The site on this bacterial transcriptional regulator posed a problem of mixed chemistry. Its helices presented aliphatic side chains among glutamates and basic residues, with strands and loops alongside. A binder had to cover the nonpolar surface without stripping water from polar groups and leaving them unpartnered.

The target sequence was: MKARIGIASEELVRKYILDISGGKIKHVEGMPNIWFTSLTELSQVLTNDNIKLLNMLSHERSNSVVKLAEITDRSVEELSISIEKLTSKGFVRIEICGNEERLTAIYTSFEFLVGKELETIL

The starting binder, a nanobody of 118 residues, was: QVQLVESGGGMVQPGGSLRLSCAASGFLIRYYGMSWVRRAPGKGPEWVSTIDALTGTTNYADSVKGRFTISRDNAKNTLYLQMNSLKPEDTALYYCAAHQGYEIEIHWGQGTQVTVSS

All structures and binding effects described here were computed, and none was measured. Each variant was made from the best design up to that point, called the parent, and compared with it. Residues are numbered sequentially along each chain, without an antibody numbering scheme.

## Variant 1: E103→S

In silico, E103→S in CDR3 raised the predicted affinity for the target. The glutamate had only grazed target I17 and N33, and serine did little more, brushing these and I34. The gains lay on either side of it. Binder Y102 formed a main-chain hydrogen bond with target W35 and packed against target T37, while binder I104 paired its backbone with that of target N33.

A small, uncharged residue probably let the loop settle close enough to bond along the target's main chain. The replacement was carried forward.

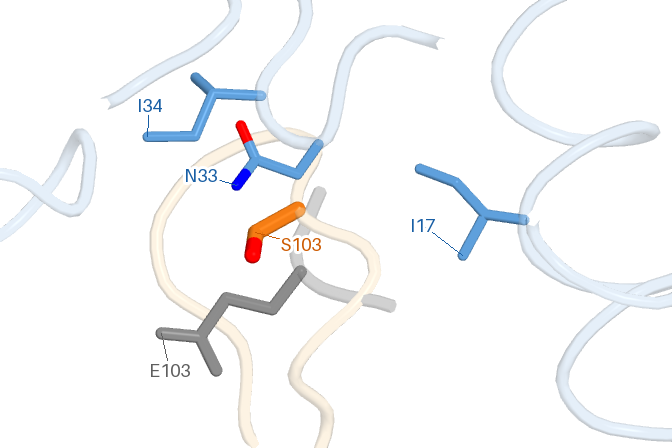
E103→S beside target I17, N33 and I34, with the old side chain in gray, the new one in orange and target residues in blue. In every panel, a dashed line is a polar contact in that particular model; only those that persist from model to model count as bonds in the text.

## Variant 2: D52→E

With D52→E in CDR2, the modelled complex seemed about as tightly bound as before. The aspartate had made marginal contact with target K89, whereas the longer glutamate lay near the like charge of target E10. Any repulsion was apparently small or offset, and the parent was retained.

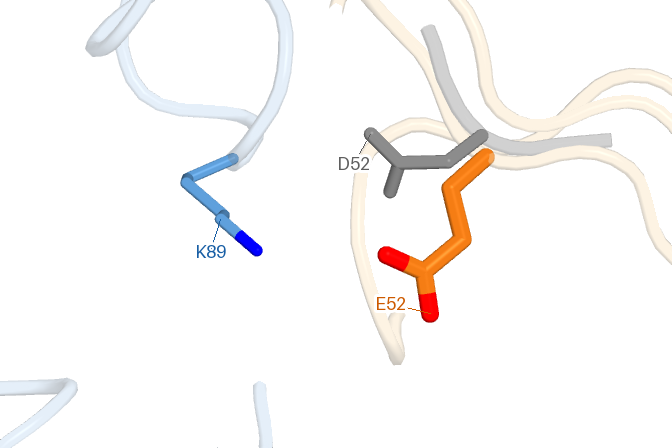
D52→E, shown with target K89.

## Variant 3: Y31→L

The computed verdict on Y31→L in CDR1 was an improved binder. Tyrosine had rested against target T87 and I94 and hydrogen-bonded to target E101. Leucine kept T87 and exchanged the other partners for target E84, while binder A53 came to rest on target S88.

The smaller side chain may have seated CDR1 and CDR2 more snugly against this target helix, repaying the lost hydrogen bond. This variant became the parent.

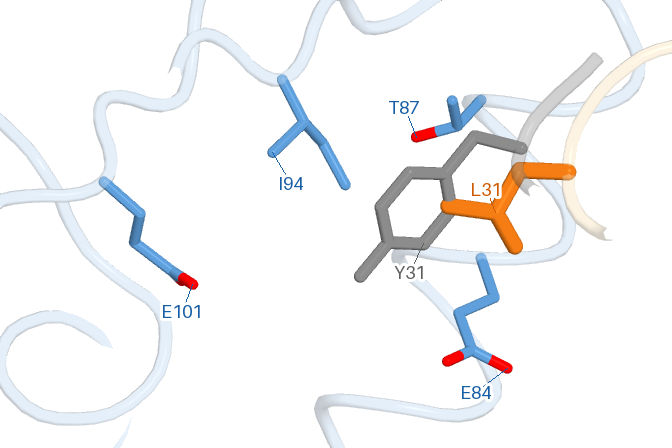
Y31→L among target E84, T87, I94 and E101.

## Variant 4: R30→Y

R30→Y in CDR1 was predicted to leave affinity essentially unaltered. The arginine's salt bridge to target E84 gave way to a hydrogen bond and packing against the same glutamate. Together, these neutral interactions seemed to compensate for the ion pair. The parent kept its arginine.

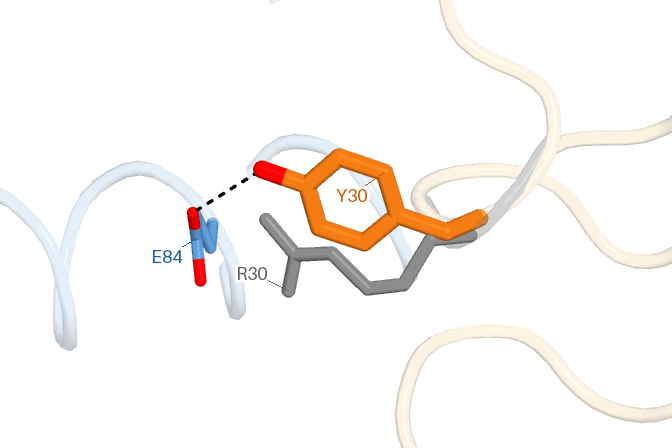
R30→Y next to target E84.

## Variant 5: Y102→P

With Y102→P in CDR3, the modelled complex seemed far more loosely bound. Tyrosine had packed against target E10, V13, W35 and T37, with hydrogen bonds to E10 and the W35 backbone. Proline preserved only the packing on V13 and W35. Binder I104 also lost its backbone bond to target N33, and binder A53 and W108 parted from target S88 and S21, respectively.

Proline has neither an amide hydrogen to donate nor an aromatic ring, and its rigidity probably disturbed the neighboring residues as well. It was not kept.

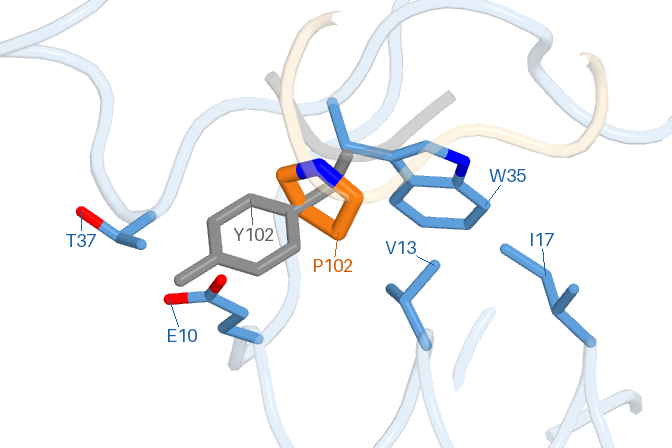
Y102→P with target E10, V13, I17, W35 and T37.

## Variant 6: L31→S

For L31→S in CDR1, the prediction was a severely impaired binder. Serine still touched target T87 but lost the leucine's contact with target E84. It presumably offered too little hydrocarbon to cover this patch, where even a glutamate can supply nonpolar surface through its methylene groups. Leucine stayed.

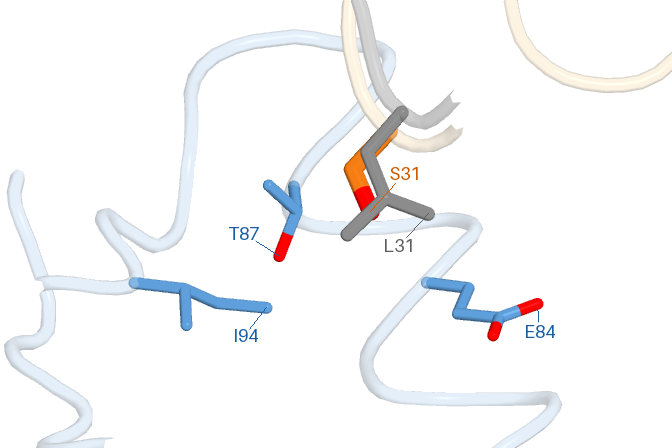
L31→S near target E84, T87 and I94.

## Variant 7: Q100→L

In silico, Q100→L in CDR3 sharply lowered the expected affinity. The glutamine had hydrogen-bonded to the backbone of target T87 and V92 while lying against target G90. Leucine maintained the G90 contact but could form no such bonds, which probably left target peptide groups covered and unsatisfied. The parent was unchanged.

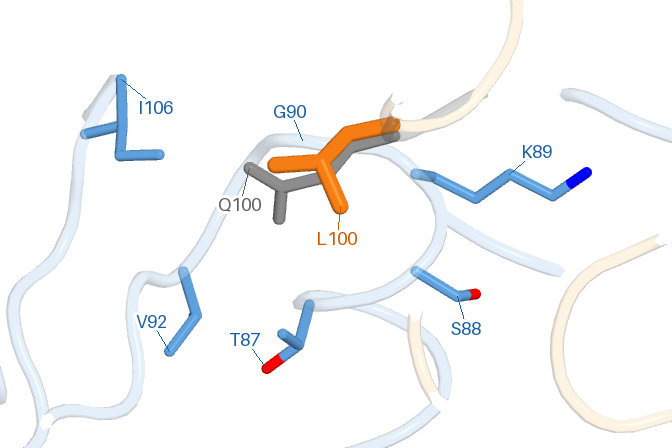
Q100→L with target T87, S88, K89, G90, V92 and I106.

## Variant 8: L31→Q

With L31→Q, the complex was predicted to be much more loosely bound. Glutamine at this CDR1 position reached target I94 but abandoned target E84 and T87. Since it had ample length, the likelier fault was a polar amide ill suited to the surface that leucine had covered. The variant was set aside.

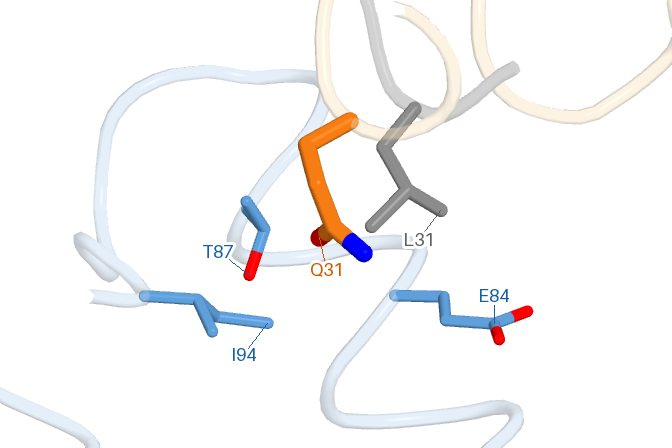
L31→Q beside target E84, T87 and I94.

## Variant 9: L28→N

The computed verdict on L28→N in CDR1 was an equivalent binder. Although L28 had touched target I96 in the starting design, it had no persistent partner in the parent, and asparagine found none either. This would explain why so marked a change in polarity mattered so little. The parent was retained.

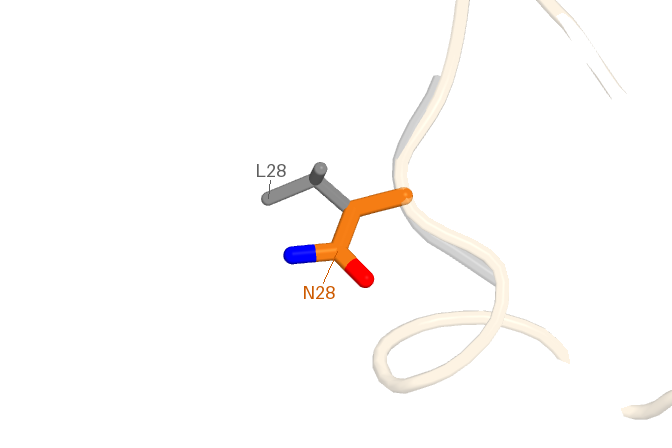
L28→N, with no target residue near enough to be drawn.

## Variant 10: L31→M

L31→M in CDR1 lowered the predicted affinity. Methionine preserved the packing on target E84 and T87 and added target I94, so the contacts alone did not explain the loss. One possibility was the cost of ordering a flexible, unbranched chain in place of a compact one. Leucine remained.

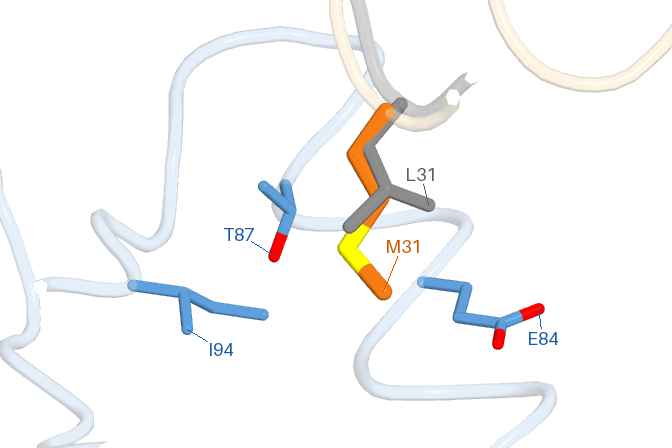
L31→M among target E84, T87 and I94.

## Variant 11: Q100→H

With Q100→H in CDR3, the modelled complex seemed more loosely bound. Histidine kept the hydrogen bond to the target T87 backbone and the packing on target G90, but missed target V92. Elsewhere, binder D52 approached the like-charged target E10, and binder W108 lost contact with target S21.

The ring appeared to reproduce only part of the amide's bonding geometry, consistent with a smaller penalty than leucine had incurred here. Glutamine was kept.

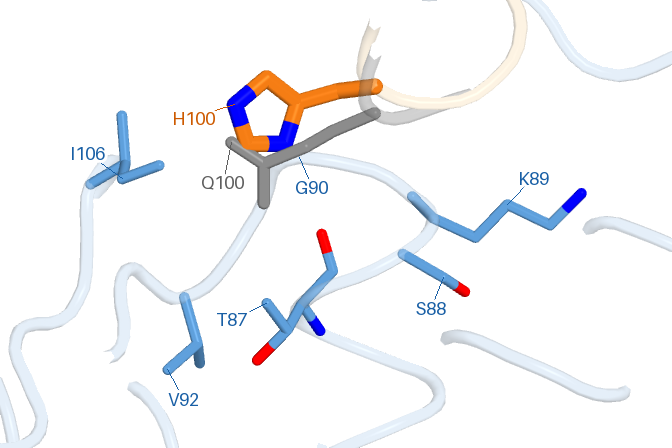
Q100→H with target T87, S88, K89, G90, V92 and I106.

## Variant 12: R30→N

For R30→N in CDR1, the prediction was an impaired binder. The salt bridge to target E84 disappeared, and asparagine made no lasting contact in its place. New packing of binder W108 on target L18 did not make up the difference. Because neutral tyrosine had been tolerated, the ability to reach E84 seemed more important than charge itself. Arginine stayed.

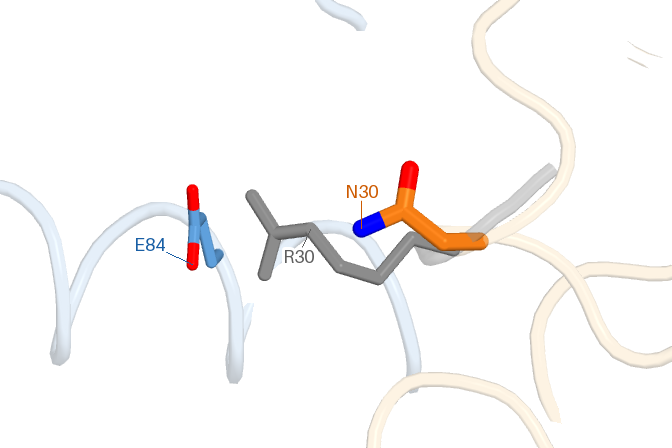
R30→N next to target E84.

## Variant 13: G101→Y + Y102→I

In silico, G101→Y + Y102→I in CDR3 greatly lowered the expected affinity. The new Y101 kept the backbone bond to target S88 and added packing on target K89. Binder I102 retained the backbone bond to target W35 and packing on target E10, V13 and W35, but lost the E10 hydrogen bond and the T37 contact.

Binder A53 and W108 also left target S88 and S21, the backbone bond from binder I104 to target N33 broke, and binder D52 neared target E10. The binder had probably shifted in its seat, though neither replacement could be blamed alone. Neither was kept.

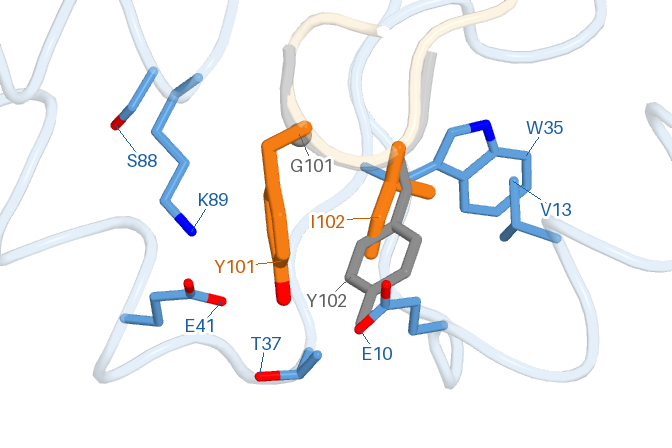
G101→Y + Y102→I with target E10, V13, W35, T37, E41, S88 and K89.

## Variant 14: L54→T

With L54→T in CDR2, the complex was predicted to be more loosely bound. In the parent, leucine lay against target E84 and S88, on the helix also contacted by binder L31. Threonine had no stable contact there, probably because it was too short to span the gap. The parent kept leucine.

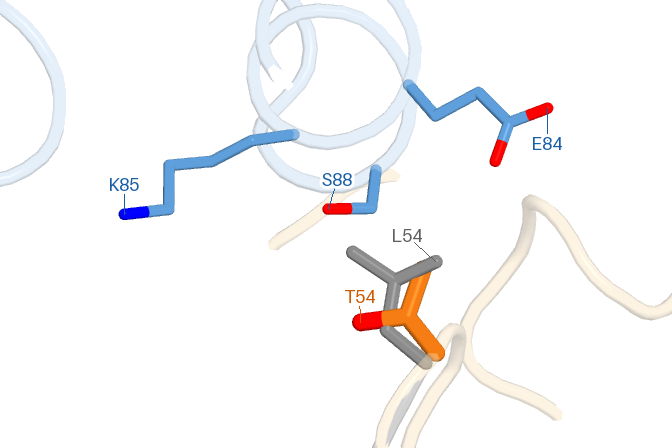
L54→T near target E84, K85 and S88.

## Variant 15: S103→L

The computed verdict on S103→L in CDR3 was a severely impaired binder. Where serine had only skimmed the surface, leucine packed against target Y16 and I17. However, binder G101, Y102 and I104 lost their main-chain hydrogen bonds to target S88, W35 and N33, respectively.

As with the original glutamate, a larger side chain seemed to hold the loop away from its backbone partners, and local hydrophobic contact was poor compensation. Serine remained.

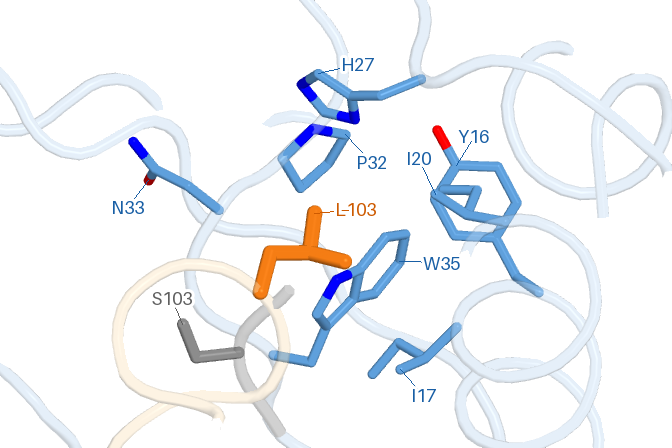
S103→L with target Y16, I17, I20, H27, P32, N33 and W35.

## Variant 16: T55→D + I104→V

T55→D in CDR2 + I104→V in CDR3 left the predicted affinity about the same. Neither residue at binder position 55 engaged the target consistently. Valine at 104 gave up target H27 but kept the packing and backbone bond with target N33. Unless the replacements offset each other, the H27 contact contributed little. The pair was not carried forward.

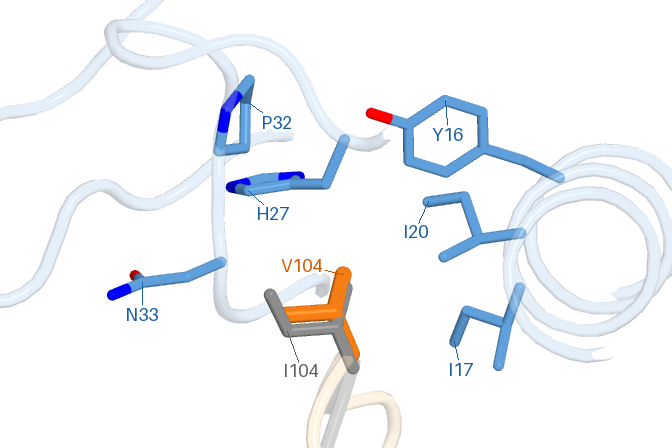
I104→V with target Y16, I17, I20, H27, P32 and N33.

## Variant 17: L31→E + Y102→R

With L31→E in CDR1 + Y102→R in CDR3, the modelled complex seemed far more loosely bound. The variant could not be placed reliably on the target, so its contacts were unknown. In the parent's geometry, glutamate would have brought a negative charge beside target E84, and arginine would have replaced the ring lying on target V13 and W35. Either could have been damaging, and both were discarded.

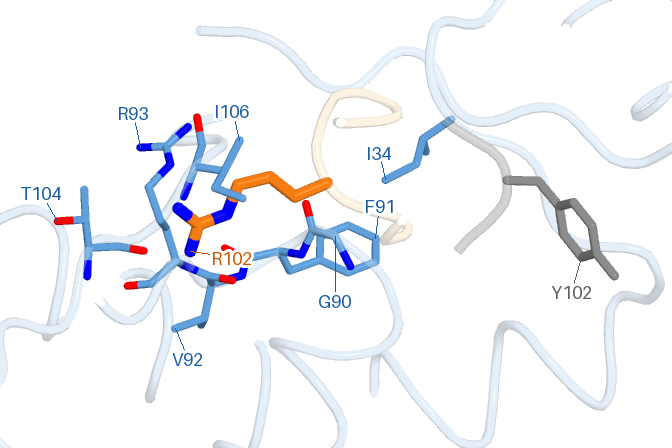
Y102→R in the variant laid onto the parent's pose, with target I34, G90, F91, V92, R93, T104 and I106.

## Variant 18: D52→E + I106→V

For D52→E in CDR2 + I106→V in CDR3, the prediction was an improved binder. Binder position 52 had no consistent partner before or after, and valine only brushed target I17, on which isoleucine had packed. These contacts did not account for the gain. D52→E alone had been neutral, but in an earlier parent, so the credit could not be firmly assigned to valine. Both replacements were carried forward.

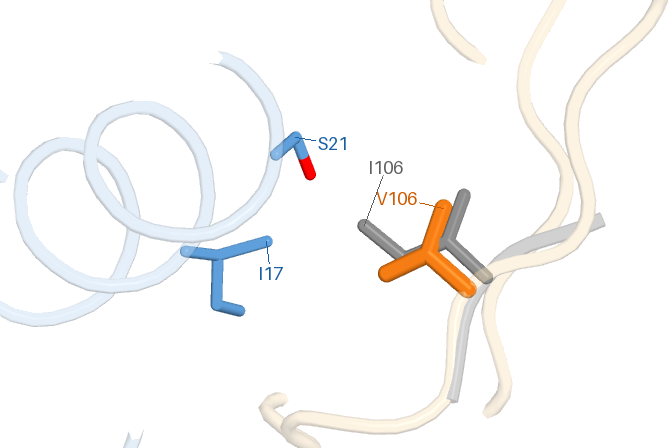
The binder's I106→V beside target I17 and S21.

## The final design and the demands of the site

The best design overall carried Y31→L + D52→E + E103→S + I106→V. It was predicted to bind far better than the starting nanobody, and its interface was modelled with confidence.

Its sequence was: QVQLVESGGGMVQPGGSLRLSCAASGFLIRLYGMSWVRRAPGKGPEWVSTIEALTGTTNYADSVKGRFTISRDNAKNTLYLQMNSLKPEDTALYYCAAHQGYSIEVHWGQGTQVTVSS

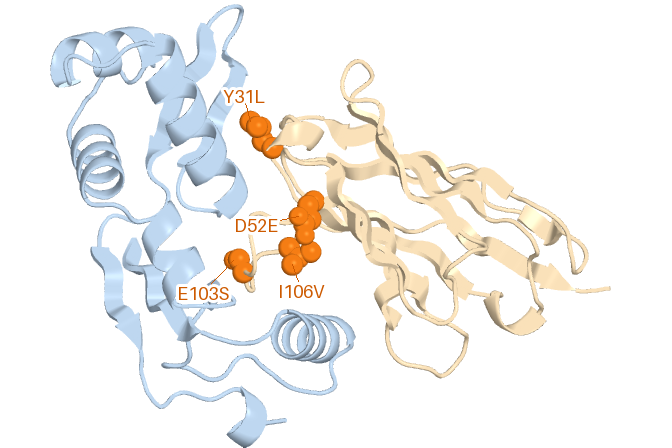
The whole final complex, with the target in pale blue, the binder in pale orange and side chains that differ from the start as orange spheres.

The predictions favored, above all, a CDR3 that could hydrogen-bond to the target's backbone. Binder Q100 did so through its side-chain amide, and G101, Y102 and I104 through their main chains. This arrangement fared best with a small serine at 103 and with tyrosine at 102, whose ring in the final design lay on target E10, W35 and T37, without the earlier hydrogen bond to E10.

Against the target helix bearing E84, T87 and S88, the predictions favored leucine at binder positions 31 and 54, and a long side chain at 30, arginine or tyrosine, able to engage E84. Binder framework residues V37, P45, W47 and W108 supplied nonpolar cover for target R14, L18, S21 and G22, although they were never varied. Binder positions 28 and 55 appeared tolerant, and valine was accommodated at 104 and 106.

The changes to avoid, by these predictions, were polar residues at binder position 31, short side chains at 30 or 54, loss of the amide at 100, proline at 102 and bulk at 103. Added side-chain packing was not favored where it came at the expense of the backbone pairing of CDR3.